Side-chain changes in a minibinder against an HPt domain-containing protein

The target was an HPt domain-containing protein from Eubacteriales, possibly a single domain of the full protein. Its site was a mostly helical surface, with hydrophobic side chains bordered by polar and charged ones.

Target sequence: MVDFHKLRELGFDSENAKERFLGSEEFYFSCMKIYIRANDIAKLTELCRACDWENALECVHTMKGSTGNLALYGLYSHYSAMTDLFRSGEPLKAASLLPEAQEMEEKMRSAAGFYSAPEDV

Starting binder, 70 residues: DDEVAKVLKVLEKRKKELYKKRRESPGDSDLIKKIEKRLGYAEDLKDWVISFDRRERRRQRERRGRDRHN

Predicted complex (target, then binder):
Amino acid sequence: MVDFHKLRELGFDSENAKERFLGSEEFYFSCMKIYIRANDIAKLTELCRACDWENALECVHTMKGSTGNLALYGLYSHYSAMTDLFRSGEPLKAASLLPEAQEMEEKMRSAAGFYSAPEDV
Amino acid sequence: DDEVAKVLKVLEKRKKELYKKRRESPGDSDLIKKIEKRLGYAEDLKDWVISFDRRERRRQRERRGRDRHN
């Protein structure tokens, strides 16, 4: 069950989502579960900590595509900005956007009824 | 993966329904355009889910460690 009102705070585009998912909330939730299970935000965090900028770029570019498919345009725009910064040779600026991305990802998980366990992040 | 399989099943069913509706509506160019847009979205989601499944299978193999031949 997805709280679509909470997703609006993340730039959820309900009109685009209705087109993509043919108005099925259950189908949307299934796709959201796939994204959450990939846990790409944890991978991006790890790659940025290791200063592995090439793989961080690939990861965030994948996340840009995923959030676009899920009509989460706040996250999409954020990851688009990170992608552009990595490509322009500004990886430290791209990585500086990570804390806000983590916050938005937590809000998205909460809206979908998935909580990061307090002992795991 | 169970969730991947469920999503692919939904997409296959929806593509069949959209193809049927397009066949039943020759000459309705506005409806045909809407159907083709929705088919495109279904293909985008299919590609995304397959890509996720491939990445997840690769990662699971790497996590188990490779049997080294030495």
């Amino acid at each position: 069950m997805v709280d679509f009102h909470k997703l609006r705070e993340l730039g959820f585009d309900s009109e685009n989502a209705k087109e993509r998912f043919l108005g099925s909330e259950e189908f949307y939730f299934s796709c959201m579960k796939i994204y959450i299970r990939a846990n790409d935000i944890a991978k991006l965090t790890e790659l940025c900590r290791a200063c592995d900028w090439e793989n961080a770029l690939e990861c965030v570019h994948t996340m840009k595509g995923s959030t676009g498919n899920l009509a989460l345009y706040g996250l999409y725009s954020h990851y688009s900005a990170m992608t552009d910064l990595f490509r322009s040779g500004e990886p430290l600026k791209a990585a500086s956007l990570l804390p806000e991305a983590q916050e938005m990802e937590e809000k998205m998980r909460s809206a979908a009824g998935f909580y990061s366990a307090p002992e795991d992040v | 993966d169970d969730e991947v399989a469920k999503v692919l099943k939904v997409l296959e069913k929806r593509k069949k329904e959209l193809y049927k509706k397009r066949r039943e509506s020759p000459g309705d160019s506005d409806l045909i355009k809407k159907i083709e847009k929705r088919l495109g979205y279904a293909e985008d989601l299919k590609d995304w889910v397959i890509s996720f499944d491939r990445r997840e299978r690769r990662r699971q193999r790497e996590r188990r460690g490779r049997d080294r031949h030495n």

All structures and binding effects described here were computed, and none was measured.

In the starting model, binder helix 1 lay against target L22, F27 and S30, helix 2 reached target F21, Y35 and S66, and both met target C31 and I34. Each variant was made from the running best and compared with it, and its changes were carried forward only where stated. Residues belong to the binder unless marked as the target's.

1. L11F/K37I/E56V was predicted to be strongly deleterious. L11 in helix 1 had rested on target F27, while K37 and E56 in helix 2 had little or no contact. The variant could not be placed reliably on the target. A phenylalanine ring may have crowded position 11, but that change was not tested alone.

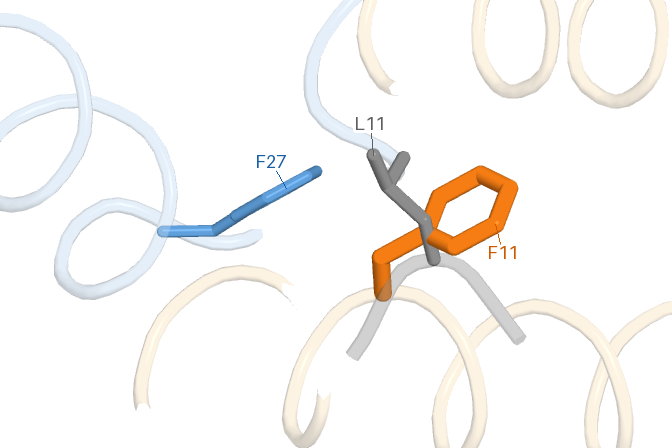
L11F beside target F27, with the old side chain in gray, the new one in orange and the target in blue. Each close-up shows one of several predicted models, with close polar atoms joined by dashes; the text follows the consensus of the predictions, so the two can differ.

2. D1W was predicted to be deleterious. The aspartate, in the loop at the N-terminus, had only grazed target R37. Tryptophan spread over target K33, I34 and R37, and binder E56 gained a salt bridge to target R37. These added contacts did not explain the poorer result.

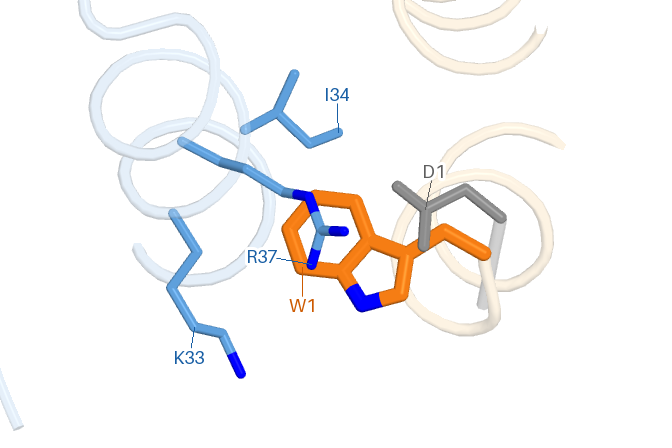
D1W with target K33, I34 and R37.

3. V10L/D44Y/W48Y/V49M was predicted to be strongly deleterious, and no trustworthy model of the complex emerged. W48 in helix 2 had covered target C31, I34 and Y35 and hydrogen-bonded to target S66, with V49 also against target I34. V10 had met target F27, and D44 had been marginal. Disturbing the packing around W48 was a plausible cause, though not an isolated one.

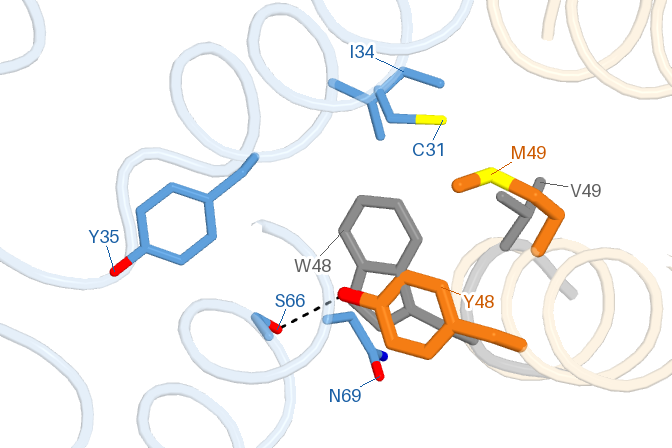
W48Y/V49M with target C31, I34, Y35, S66 and N69.

4. For V10A/K37Y/F52L/R55L, the predicted effect was deleterious. A10 still reached target F27, and positions 37 and 55 stayed peripheral. L52 kept target I34 but exchanged target A38 for Y35. Among other shifts, Y41 lost its hydrogen bond to target N16, and W48 traded target I34 for L70, suggesting a less favorable seating of helix 2.

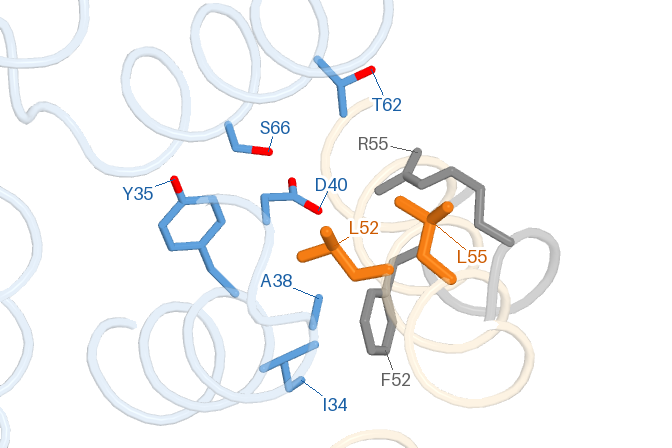
F52L/R55L with target I34, Y35, A38, D40 and T62.

5. D1L was predicted to be deleterious. Leucine, like aspartate, only brushed target R37, so the contacts offered no explanation. Together with D1W, the result suggested that a hydrophobic side chain suited this position, near a positive charge, less well than aspartate.

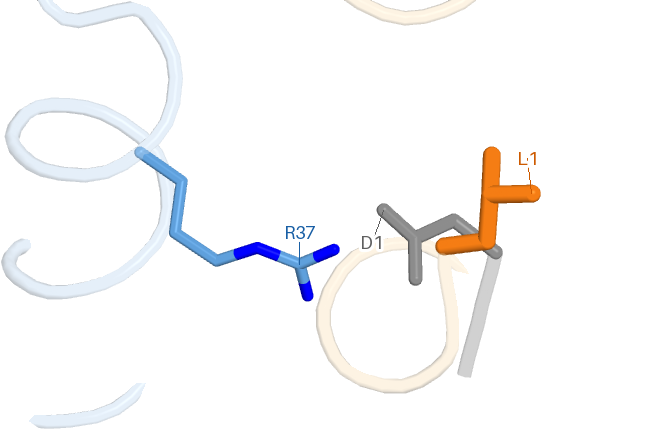
D1L beside target R37.

6. E3K/W48F/V49S was predicted to be strongly deleterious, leaving the binder without a dependable placement. E3 in helix 1 had formed a salt bridge with target K33, which lysine would be expected to repel. Phenylalanine lacks the ring NH with which tryptophan can donate a hydrogen bond, and serine offers target I34 less hydrophobic surface than valine. Any of these could have contributed.

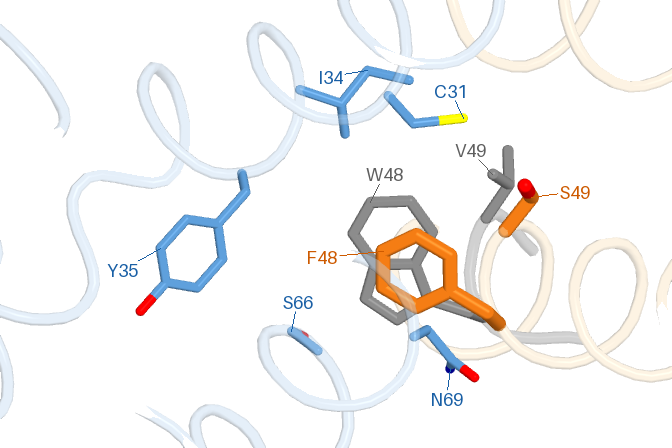
W48F/V49S with target C31, I34, Y35, S66 and N69.

7. E3Q/L11M/R14M, all in helix 1, was predicted to be neutral. Q3 gave up the salt bridge to target K33 and the hydrogen bond to target S30. M11 stayed on target F27, and M14 added that ring to its contact with target L22. Either the new packing offset the polar losses, or those bonds had mattered little.

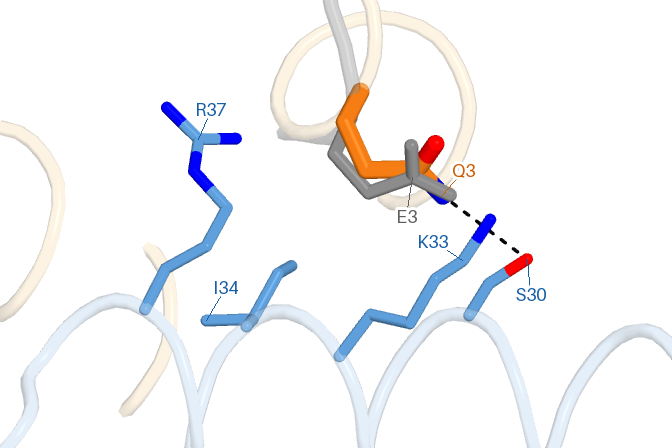
E3Q with target S30, K33, I34 and R37.

8. The predicted effect of E56D was neutral. Neither acid made lasting contact with the target from this part of helix 2, so shortening the side chain probably had little to disturb.

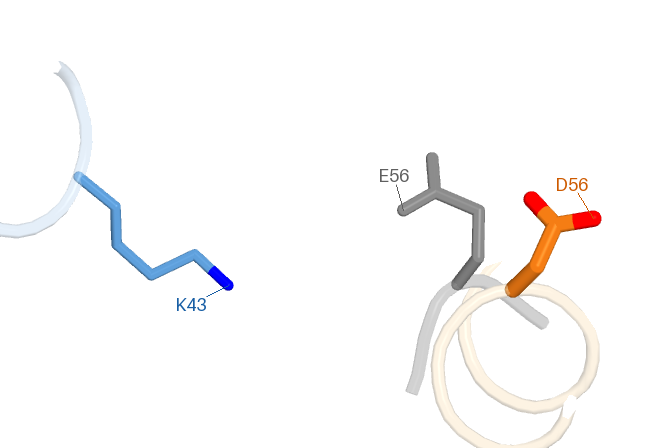
E56D near target K43.

9. L11I was predicted to be beneficial, and this variant became the running best. Both side chains lay against target F27. Elsewhere, W48 gained target L70, while E3 lost target I34 and V7 lost target F27. Isoleucine branches closer to the backbone than leucine and may have fitted the ring better, although the contacts alone did not show why.

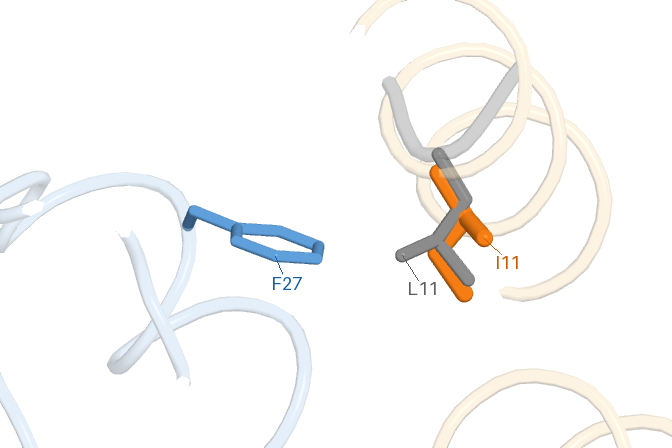
L11I beside target F27.

10. I11T/R14K/D44N/F52D was predicted to be strongly deleterious. T11 scarcely reached target F27, and K14 lost that ring while keeping target L22. N44 had no lasting contact. F52 had covered target I34, R37 and A38, whereas D52 met only the isoleucine. Reduced hydrophobic packing on both helices was a likely cause.

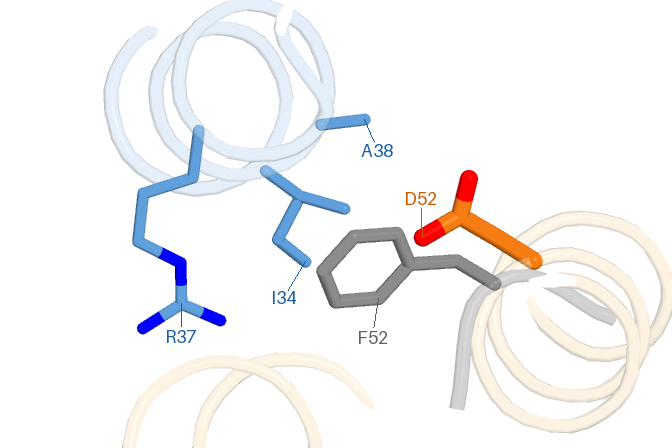
F52D with target I34, R37 and A38.

11. E3L/I32V/A42L was predicted to be beneficial, and all three changes entered the running best. L3 gave up glutamate's polar bonds and lay along target S30, K33, I34 and R37; the long carbon stems of lysine and arginine can support such packing. In helix 2, L42 reached target F27, which alanine had not, while position 32 stayed out of contact. The leucines probably supplied the gain, but their shares could not be separated.

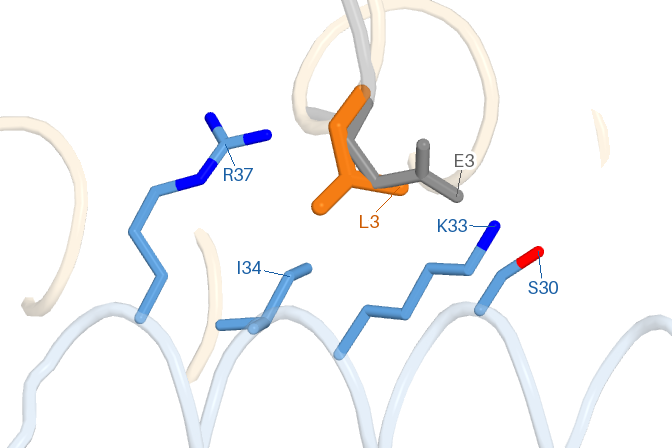
E3L with target S30, K33, I34 and R37.

12. V4I was predicted to be neutral. The larger side chain in helix 1 newly reached target I34, and V7 regained target C31. Several binder residues already surrounded target I34, so further coverage may have added little.

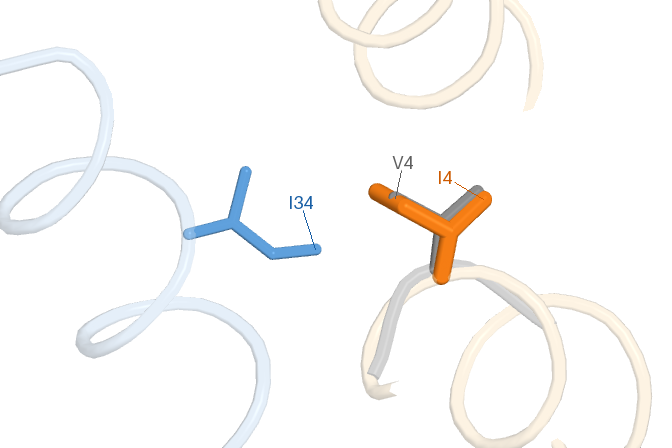
V4I beside target I34.

13. For K37R, the prediction was neutral. In the running best, K37 lay against target E19 and formed a salt bridge with it. Arginine preserved both interactions, suggesting that either positive side chain served.

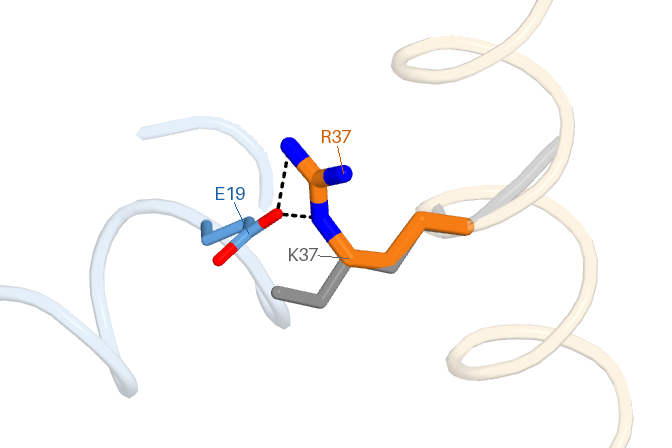
K37R beside target E19.

14. E17A was predicted to be neutral. This helix 1 position had no persistent contact with the target before or after, and alanine is generally well tolerated in helices.

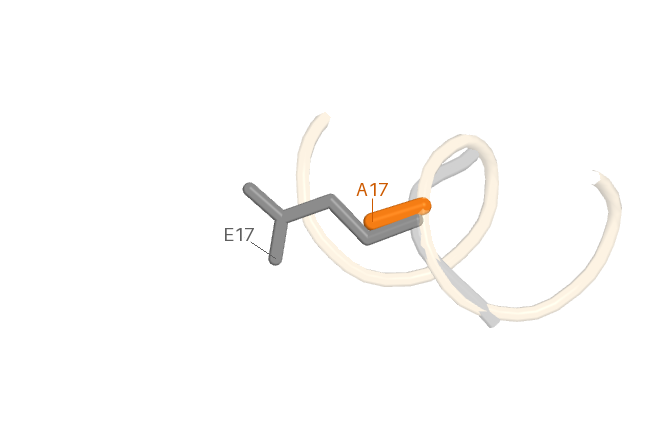
E17A, with no target residue close enough to be drawn.

15. V10T/R38K/Q60E was predicted to be neutral. Threonine, similar in shape to valine, stayed on target F27. In helix 2, K38 rested on target L22 as arginine had, and position 60 remained out of contact. The largely preserved packing was consistent with the outcome.

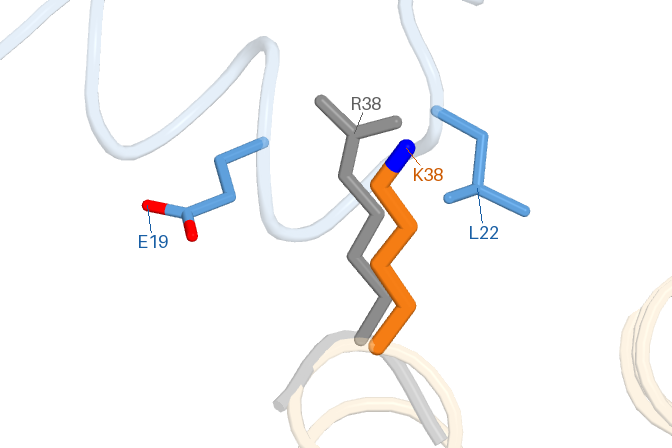
R38K with target E19 and L22.

16. R14N/S25N/R38K/F52V was predicted to be beneficial and became the running best. N14 and K38 kept contact with target L22, and loop position 25 stayed off the target. V52 retained target I34 but released target R37 and A38. Meanwhile, R55 gained a salt bridge to target D40, L42 reached target L22, and V7 met target C31. The smaller valine may have let helix 2 settle differently, but no single change could be credited.

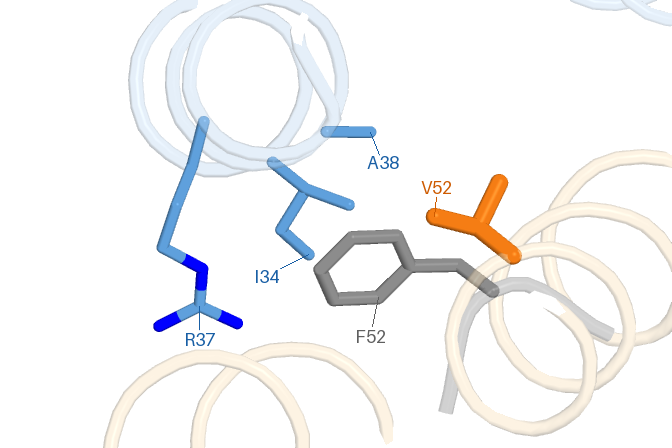
F52V with target I34, R37 and A38.

17. W48S was predicted to be deleterious. Serine still hydrogen-bonded to target S66, but lost the packing against target C31, I34, Y35 and S66. New contacts from D44 to target N69 and from L45 to target C31 did not compensate. This suggested that the hydrogen bond alone could not stand in for tryptophan's broad ring.

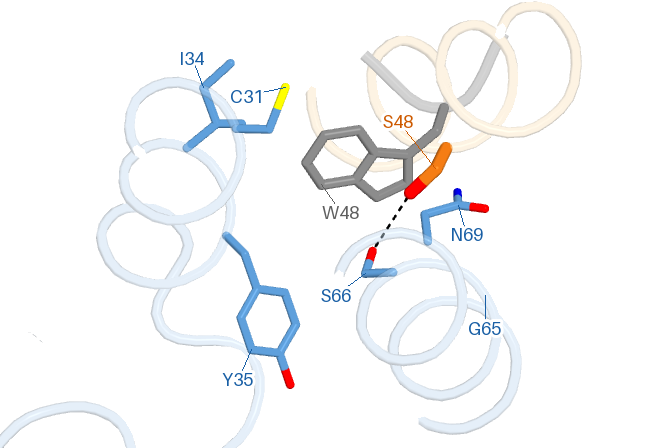
W48S with target C31, I34, Y35, S66 and N69.

18. D1E/K6E/K37A/R59I was predicted to be deleterious. Each change removed a salt bridge present in the running best: D1 to target R37, K6 to target E26, K37 to target E19, and R59 to target D40. The replacements made little or no contact. Lost charge pairing around the edge of the site probably accounted for the result, though no bridge was tested separately.

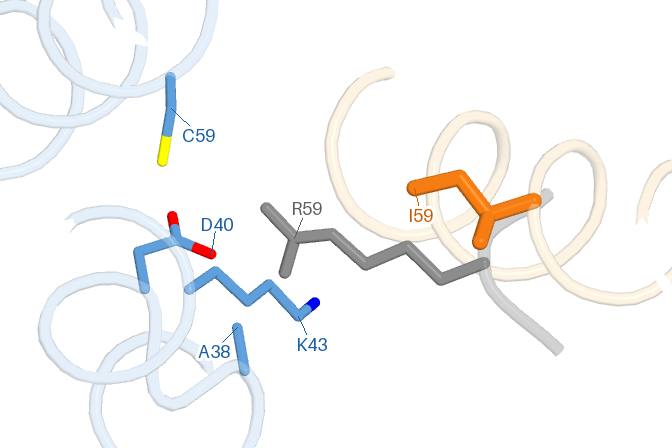
R59I with target A38, D40 and K43.

The best design overall was variant 16, carrying E3L/L11I/R14N/S25N/I32V/R38K/A42L/F52V. Together, these changes were predicted to be strongly beneficial relative to the start, and the interface was modelled with confidence.

Final sequence: DDLVAKVLKVIEKNKKELYKKRRENPGDSDLVKKIEKKLGYLEDLKDWVISVDRRERRRQRERRGRDRHN

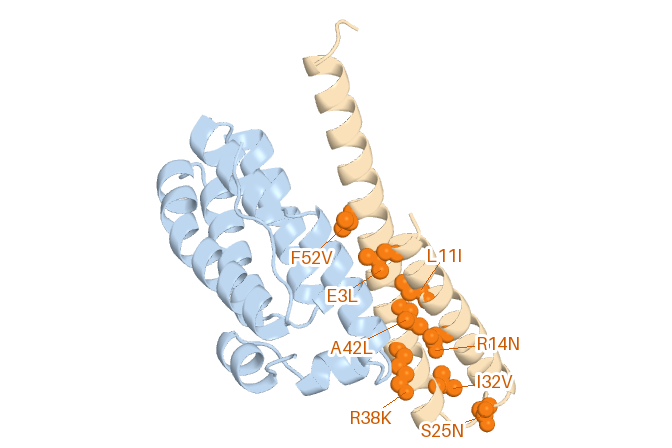
The final complex, with the target in pale blue, the binder in pale orange and the side chains that differ from the start as orange spheres.

The predictions favored a hydrophobic face spanning both helices. On helix 2, W48 supplied a large ring against target C31, I34, Y35 and S66, with V49 and V52 beside it on target I34. V10, I11, L42 and L45 surrounded target F27, and isoleucine was preferred to leucine at position 11. L3 and V7 covered the stretch around target S30 and I34. Y41, never varied, hydrogen-bonded to target N16.

Around that face, the predictions favored complementary charges: aspartate at position 1 near target R37, and positive side chains at 6, 37, 55 and 59 facing target E26, E19 and D40. Positions 14 and 38, on target L22, tolerated more than one side chain. The clearest things to avoid were serine in place of W48 and a large hydrophobic residue at position 1. On the weaker evidence of combined changes, the predictions also disfavored smaller aromatic rings at 48, phenylalanine or threonine at 11, lysine at 3, aspartate at 52, and removal of the outer salt bridges.